The starting design was a nanobody against a transcriptional repressor from Opitutae, and it sat with its CDR loops and one face of its framework spread across the target's helices and loops. All structures and binding outcomes described here were computed, not measured.

Target sequence: MQLEPQYKELLNNALELSGQRATKQREHIYALLLQKRNHPTAEEVYVRAKEDMPTISLATVYNCLEALAETKLIRQVNFEREPTRYCPNLTKHAHFYCRESGEIVDVDLSDKLLDELMKVLPAGFTAKHIEISYDGACNDCHD

Starting nanobody: EVQLVESGGGVVQPGGSLRLSCVASRIKVRLYHMAWYRQTPGNQRDWLATIDIFGKIDYADSVKGRFTVSRDNAKNTVYLQMNSLRPEDTALYYCRDLTFDYWGQGTLVTVSS

Folding the sequences together gives this model.
């Protein structure tokens, strides 16, 4: 599987900044996440990776996902009592977990909204990070 | 280590213009979400503008139409062109990498008659 040149350059730069080496496995795993944005678990990534890399181990997949997460190229998406899922979306967004379908949907967050949220902090407080998650029902579940 | 270095600040009269530069090291500005902020004494940093990795640019209402963000990938630099400056634009201006959350040291802009 081949990354677009832009993403390959981004991957190599991000791995270098994290003090990590680029590998074929890390490149392939990142390409899989970008190809289909369905917030997979590590096991779901593993199943897909074996199609092109039959000898890849689940342990290697976890290592690749951990390395990619350290670079901030992907995010771990955690909801209570759910396995960790992975998201390659680099825009500012929240995650909505639909309780009935089990689907996770990206919800765009504007920089204006995030700036307003930072202003809620007391004077002298500085946040490095805001994380927003929703746990609720989608269209098919309520009327 | 990643460094963001702002420059181009100075003293200017109301209605004047300045162009700020943010030179990055060890990250490519084309590949990261880059933003400009400003800060007045005793206040939190205010978001002004973002240029994202897809080339989308957003501005705060307070500066829309007066400020323009751009980047030069060959020089690894993000710019903030500030026109029609007002005394309330007096602040310390910061460049920020939103992806890895690196900040520059800031460059001072003073708008006074």
């Amino acid at each position: 599987m081949q990354l677009e040149p832009q993403y390959k350059e981004l991957l190599n730069n991000a791995l270098e900044l994290s003090g990590q080496r680029a590998t074929k496995q890390r490149e392939h795993i990142y390409a899989l996440l970008l190809q289909k944005r369905n917030h997979p678990t590590a096991e779901e990534v593993y199943v897909r990776a074996k199609e092109d890399m039959p000898t890849i181990s689940l342990a290697t997949v976890y290592n690749c996902l951990e390395a990619l997460a350290e670079t901030k190229l992907i995010r771990q998406v955690n909801f209570e009592r759910e396995p960790t899922r992975y998201c390659p979306n680099l825009t500012k967004h929240a995650h909505f977990y639909c309780r009935e379908s089990g689907e996770i949907v990206d919800v765009d967050l504007s920089d204006k909204l995030l700036d307003e949220l930072m202003k809620v902090l007391p004077a002298g407080f500085t946040a490095k990070h805001i994380e927003i998650s929703y746990d609720g029902a989608c269209n098919d579940c309520h009327d | 280590e990643v460094q963001l270095v702002e420059s181009g600040g100075g003293v200017v009269q109301p209605g004047g213009s300045l162009r700020l530069s943010c030179v990055a090291s060890r990250i490519k500005v084309r590949l990261y979400h880059m933003a400009w902020y400003r800060q007045t004494p005793g206040n939190q940093r205010d978001w002004l503008a973002t240029i994202d990795i897809f080339g989308k640019i957003d501005y705060a209402d307070s500066v829309k139409g007066r400020f323009t963000v751009s980047r030069d990938n060959a020089k690894n630099t993000v710019y903030l062109q500030m026109n029609s400056l007002r005394p309330e634009d007096t602040a310390l201006y910061y460049c920020r990498d939103l992806t890895f959350d690196y900040w520059g040291q800031g460059t001072l802009v003073t708008v006074s008659s």

Residues are numbered sequentially along each chain, not by an antibody scheme. CDR1 lay along a helix near the target's N terminus: Lys28 and Arg30 paired with target Glu9, Leu31 and Tyr32 covered target Leu10, and Arg26 and Ile27 rested against target Leu17. The binder's His33 and Ile53 met target Leu90, and Phe100 in CDR3 reached target Leu17, Thr71 and Lys72. In the framework, Asp46, Trp47 and Asp61 faced a charged target helix spanning Asp111 to Lys119. Each variant was made from the best design so far, the incumbent, and compared with it.

The first variant changed arginine 26 to leucine in CDR1 and was predicted to leave binding about the same. Arginine's contact with target Leu17 gave way to a backbone hydrogen bond to target Asn13, which suggested that the long, charged side chain was dispensable. The starting design remained the incumbent.

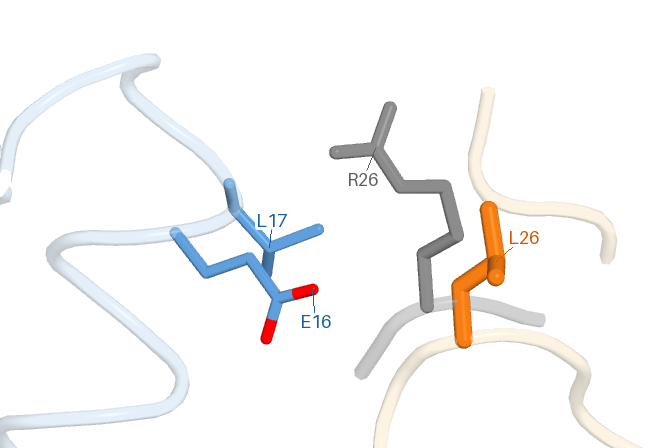
Arginine 26 to leucine, with the old side chain in gray, the new one in orange, and target Glu16 and Leu17 in blue. Here and below, any dashes link polar atoms that lie close in one sampled model; a bond that most other predictions lack is treated as absent in the text.

Changing arginine 26 to asparagine together with isoleucine 27 to valine was predicted to impair binding. Both original residues had leaned on target Leu17, and the variant could not be placed reliably. Shorter side chains may have covered that leucine less well, but neither mutation could be blamed alone, and both were dropped.

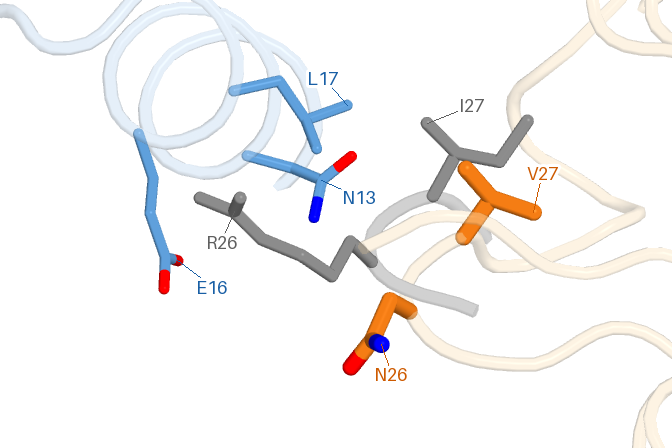
Arginine 26 to asparagine and isoleucine 27 to valine, beside target Asn13, Glu16 and Leu17.

Histidine 33 to tryptophan, at the end of CDR1, impaired predicted binding and was discarded. The histidine had lain against target Leu90 and hydrogen-bonded to its backbone. No dependable arrangement emerged with tryptophan, whose double ring was perhaps too large for such a close approach to the loop.

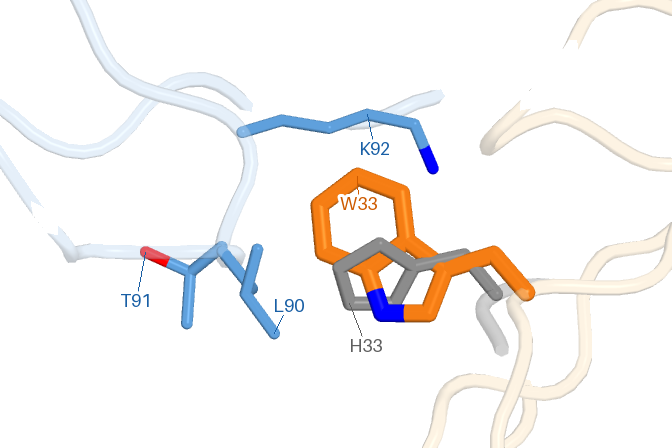
Histidine 33 to tryptophan, with target Leu90, Thr91 and Lys92.

Mutating leucine 31 to glycine in CDR1 was expected to impair binding, so the leucine stayed. It had covered target Glu9 and Leu10, and without it the nanobody's position became uncertain. Glycine removes a hydrophobic side chain and loosens the backbone, and either effect could have contributed.

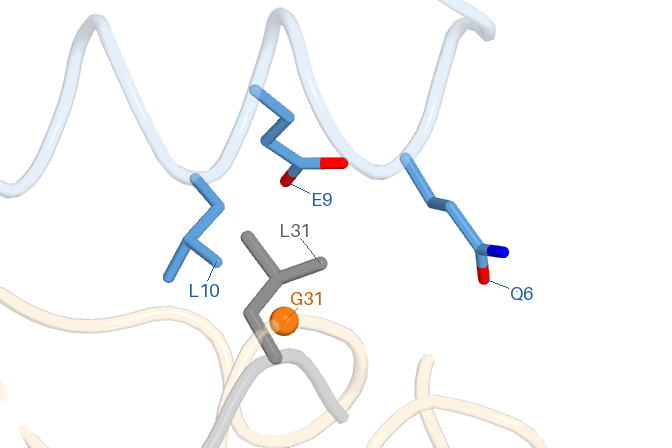
Leucine 31 to glycine, near target Gln6, Glu9 and Leu10.

The next variant combined histidine 33 to tyrosine with leucine 98 to phenylalanine in CDR3, and predicted binding hardly moved. Position 33 traded its contacts with target Leu90 for contact with target Lys92 and a hydrogen bond to target Asp111. Phe98 settled against Lys92, which leucine had only grazed, while the binder's Phe100 lost target Thr71. Gains and losses may have cancelled, and the incumbent stood.

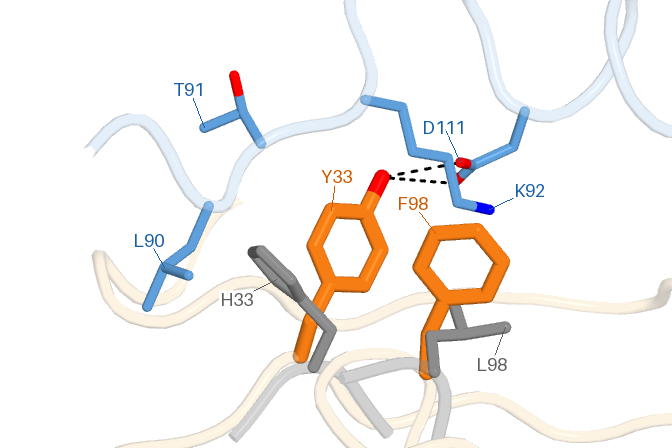
Histidine 33 to tyrosine and leucine 98 to phenylalanine, with target Leu90, Thr91, Lys92 and Asp111.

In CDR2, phenylalanine 54 to leucine made no appreciable difference to predicted binding and was not kept. The ring had only brushed target Tyr7 and Thr91, and leucine made no persistent contact, so there was apparently little to lose.

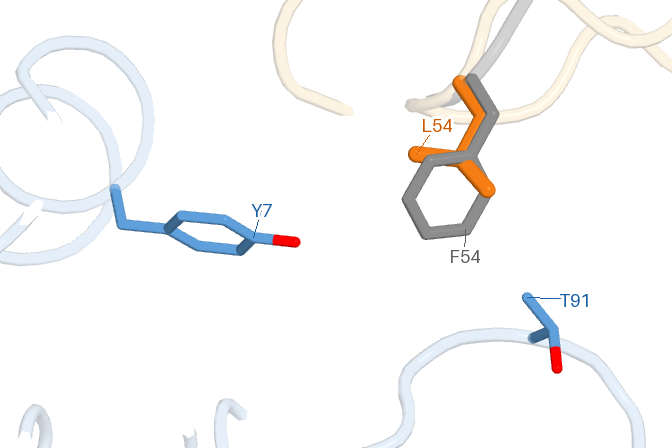
Phenylalanine 54 to leucine, beside target Tyr7 and Thr91.

Leucine 31 to asparagine was predicted to impair binding and was set aside. Where leucine had rested on target Glu9 and Leu10, the variant gave no trustworthy geometry. Asparagine is close to leucine in size but polar, so this result and the glycine one together pointed to a need for hydrophobic surface there.

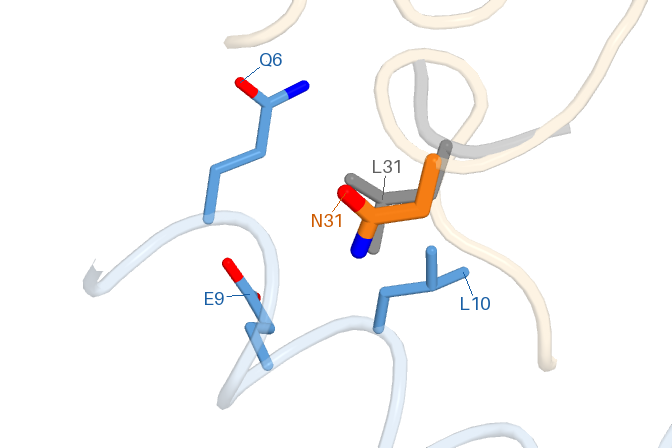
Leucine 31 to asparagine, with target Gln6, Glu9 and Leu10.

Pairing isoleucine 27 to valine with histidine 33 to threonine impaired modelled binding, leaving the incumbent in place. The original side chains had touched target Leu17 and Leu90 respectively, and the new contacts could not be assigned. Trimming both may have weakened CDR1 at two points, although their separate costs remained unknown.

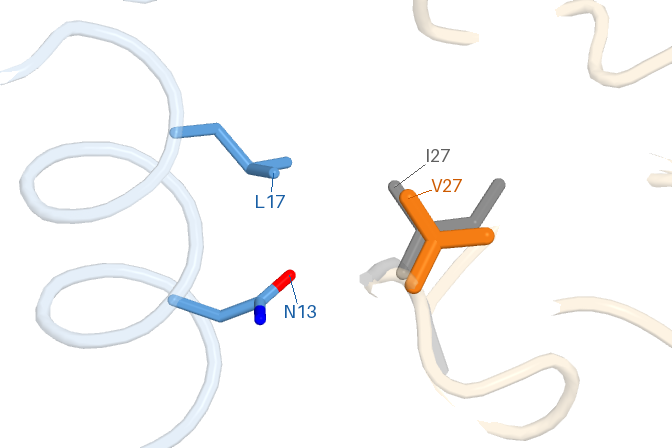
Isoleucine 27 to valine, near target Asn13 and Leu17.

Threonine 99 to isoleucine, in CDR3, was predicted to improve binding, and this variant became the incumbent. Threonine had made glancing contact with target Lys72; isoleucine kept that and just reached target Leu90. It retains threonine's branched shape without the hydroxyl, which might suit a neighbouring leucine, but such light contacts did not fully explain the gain.

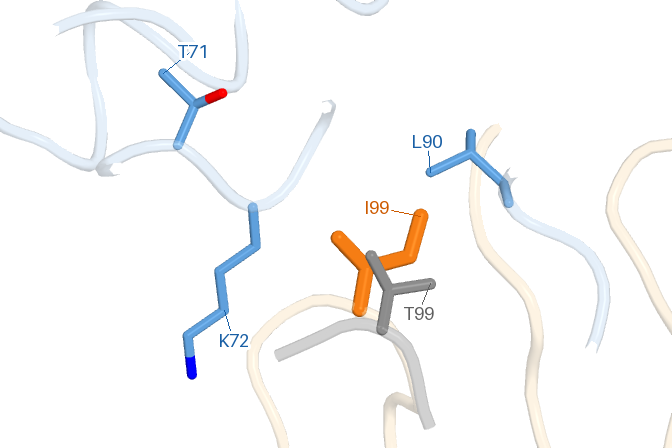
Threonine 99 to isoleucine, with target Thr71, Lys72 and Leu90.

On that background, phenylalanine 54 to tyrosine with isoleucine 99 to aspartate was predicted to impair binding severely and was rejected. Phe54 had skimmed target Tyr7 and Thr91, and Ile99 target Lys72 and Leu90; the variant had no well-defined placement. A carboxylate near Leu90 could have been costly to strip of water, though the tyrosine's part was not separated out.

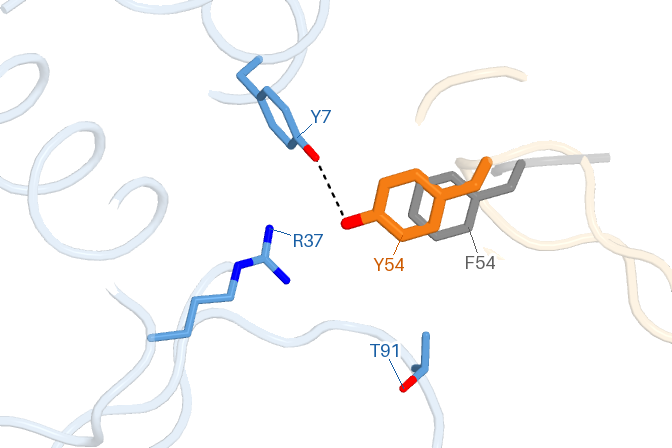
Phenylalanine 54 to tyrosine, beside target Tyr7, Arg37 and Thr91.

Leucine 31 to isoleucine, combined with isoleucine 99 to tyrosine, impaired computed binding, and neither was retained. The model was too uncertain to show what replaced the old contacts. Altered branching at position 31 might have fitted target Glu9 and Leu10 poorly, or the aromatic ring at 99 might have crowded target Lys72 and Leu90.

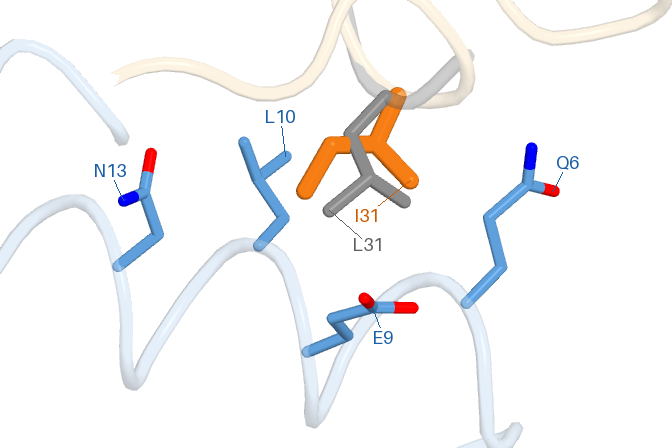
Leucine 31 to isoleucine, with target Gln6, Glu9, Leu10 and Asn13.

With tyrosine 32 to phenylalanine in CDR1, predicted binding was essentially unchanged. The ring still lay against target Leu10, while the hydrogen bond to target Asn13 disappeared with the hydroxyl. That bond therefore seemed to contribute little. The incumbent kept its tyrosine.

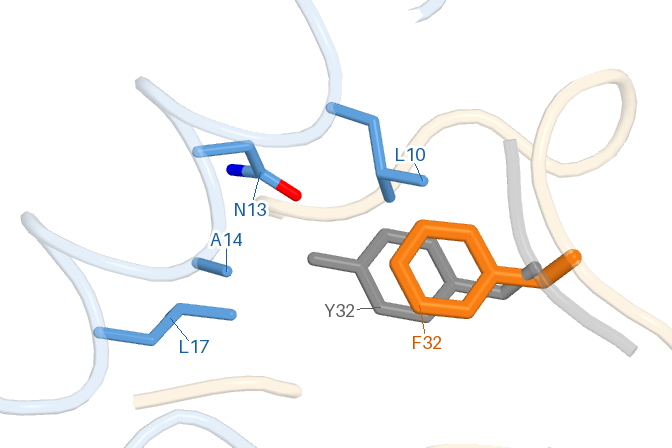
Tyrosine 32 to phenylalanine, near target Leu10, Asn13, Ala14 and Leu17.

Leucine 31 to glycine was then tried in the presence of Ile99 and was again predicted to impair binding. Removing the side chain that covered target Glu9 and Leu10 once more left the complex poorly defined. The CDR3 gain apparently did not make Leu31 expendable, and it stayed.

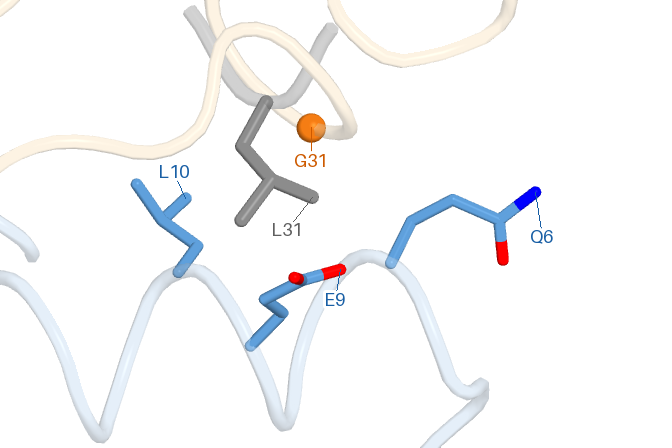
Leucine 31 to glycine, beside target Gln6, Glu9 and Leu10.

A variant carrying lysine 28 to arginine and isoleucine 99 to aspartate greatly impaired predicted binding and was dropped. Lys28 had formed a salt bridge with target Glu9, which arginine could in principle preserve, but no reliable structure was available to check. Both large losses shared Asp99, making a charge near target Leu90 the likelier cause, although that mutation was never tested alone.

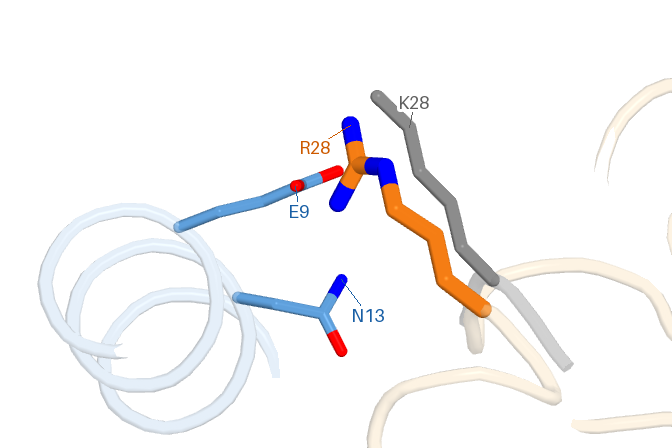
Lysine 28 to arginine, with target Glu9 and Asn13.

Phenylalanine 100 to leucine, in CDR3, was predicted to improve binding and joined Ile99 in a new incumbent. In the preceding design the ring had pressed against target Ala14, Leu17 and Thr71, whereas leucine only lightly met Leu17, Thr71 and Lys72. Meanwhile the binder's Leu31 gained contact with target Gln6. The smaller side chain may have let neighbouring loops settle, but its own contacts did not account for the improvement.

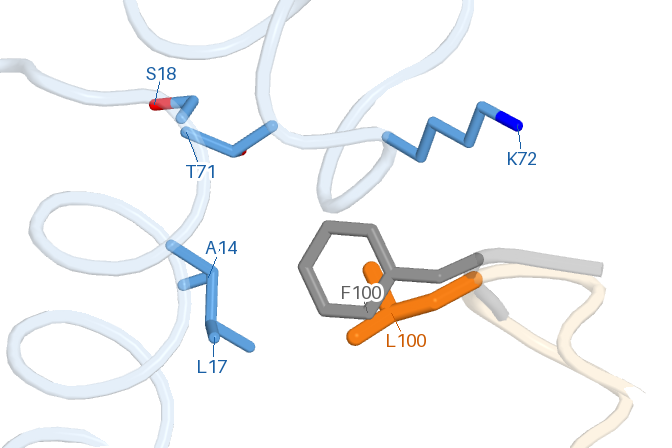
Phenylalanine 100 to leucine, among target Ala14, Leu17, Ser18, Thr71 and Lys72.

Leucine 98 to phenylalanine, this time alone, left expected binding about level and was not adopted. Leucine had been at the fringe of target Lys92 and Asp111, and the ring made firmer contact with Lys92, while the binder's Leu31 lost target Gln6. Extra bulk against the lysine seemed to bring no net benefit.

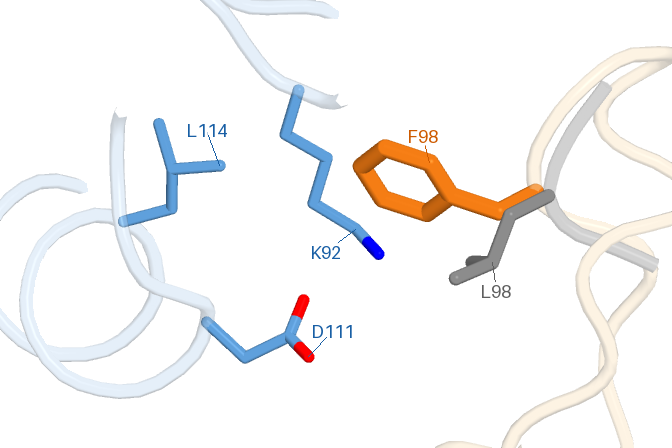
Leucine 98 to phenylalanine, near target Lys92, Asp111 and Leu114.

Changing leucine 98 to aspartate improved predicted binding and gave the next incumbent. In place of leucine's marginal contacts, aspartate lay against target Lys92 and formed a salt bridge with it, although it also came close to the negative charge of target Asp111. The binder's Ile53 gained contact with target Leu90, and its Leu31 lost target Gln6. Since phenylalanine had reached the same lysine without benefit, charge pairing was the probable source of the gain.

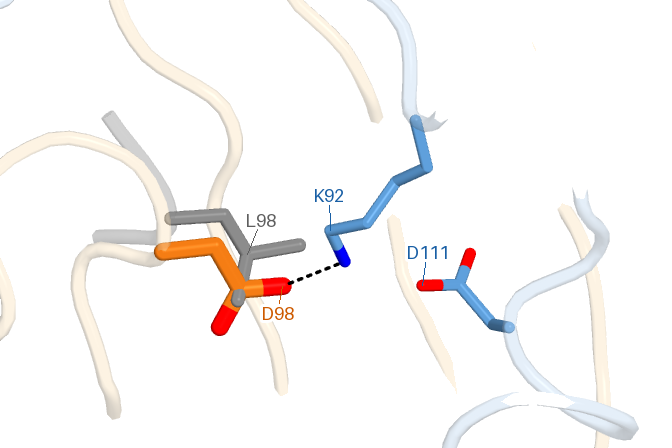
Leucine 98 to aspartate, with target Lys92 and Asp111.

Lysine 28 to proline in CDR1, together with aspartate 58 to proline in CDR2, was predicted to improve binding, and both were kept. Pro28 gave up the salt bridge to target Glu9 and only grazed target Asn13. Pro58 removed a negative charge close to target Asp111, which it touched lightly. The binder's Leu100 gained a backbone hydrogen bond to target Lys72, while its Ile53 lost target Leu90. Relief of repulsion and stiffening of the backbone were both plausible, but the credit could not be divided between the prolines.

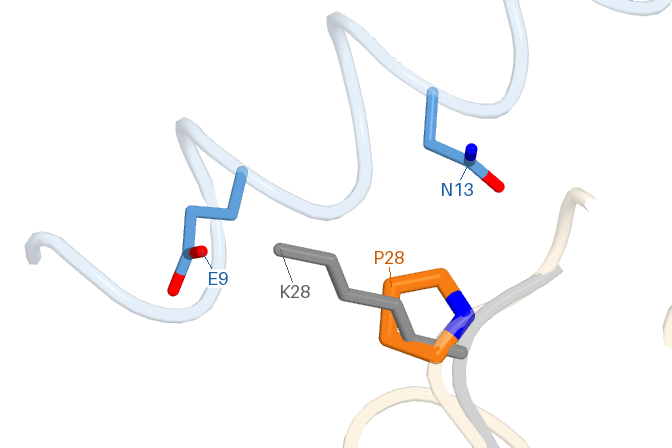
Lysine 28 to proline, beside target Glu9 and Asn13.

That variant was the best of the run. With Pro28, Pro58, Asp98, Ile99 and Leu100, it was predicted to bind far better than the starting design, and its interface was modelled with confidence.

Final nanobody: EVQLVESGGGVVQPGGSLRLSCVASRIPVRLYHMAWYRQTPGNQRDWLATIDIFGKIPYADSVKGRFTVSRDNAKNTVYLQMNSLRPEDTALYYCRDDILDYWGQGTLVTVSS

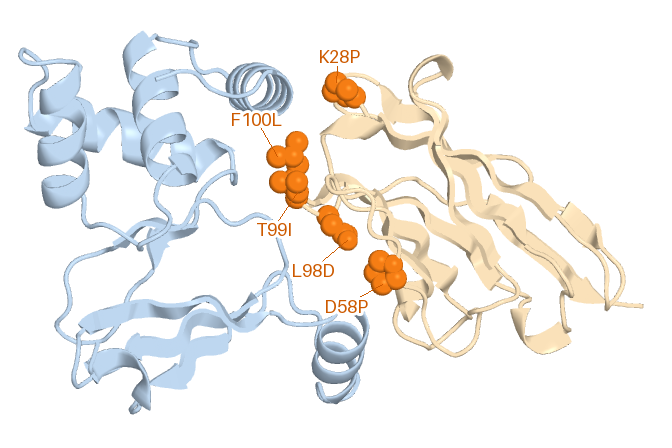
The whole final complex, with the target in pale blue, the binder in pale orange and the side chains that differ from the start as orange spheres.

Taken together, the predictions favored hydrophobic cover for the target's N-terminal helix. The binder's Leu31 was the best-supported anchor, with an aromatic ring at 32 beside it over target Leu10, Arg30 paired with target Glu9, and Val2 and Arg26 against target Leu17. His33 held the backbone of target Leu90. In the framework, Trp47 lay on the charged helix, while Asp46 and Asp61 paired with target Lys119 and Lys112 respectively; these contacts were present at both start and finish but were never tested by mutation.

In CDR3, the predictions favored an acid at 98 facing target Lys92, a branched hydrophobic residue at 99 against target Leu90, and leucine over phenylalanine at 100. They also favored prolines at 28 and 58 as a pair, which removed one acid near target Asp111. They disfavored glycine or asparagine at 31, tryptophan at 33, the combinations that shortened Ile27 or put tyrosine at 99, and above all those containing Asp99. Negative charge thus appeared to need exact placement: it helped predicted binding where it met a lysine, and accompanied the largest losses just one residue along.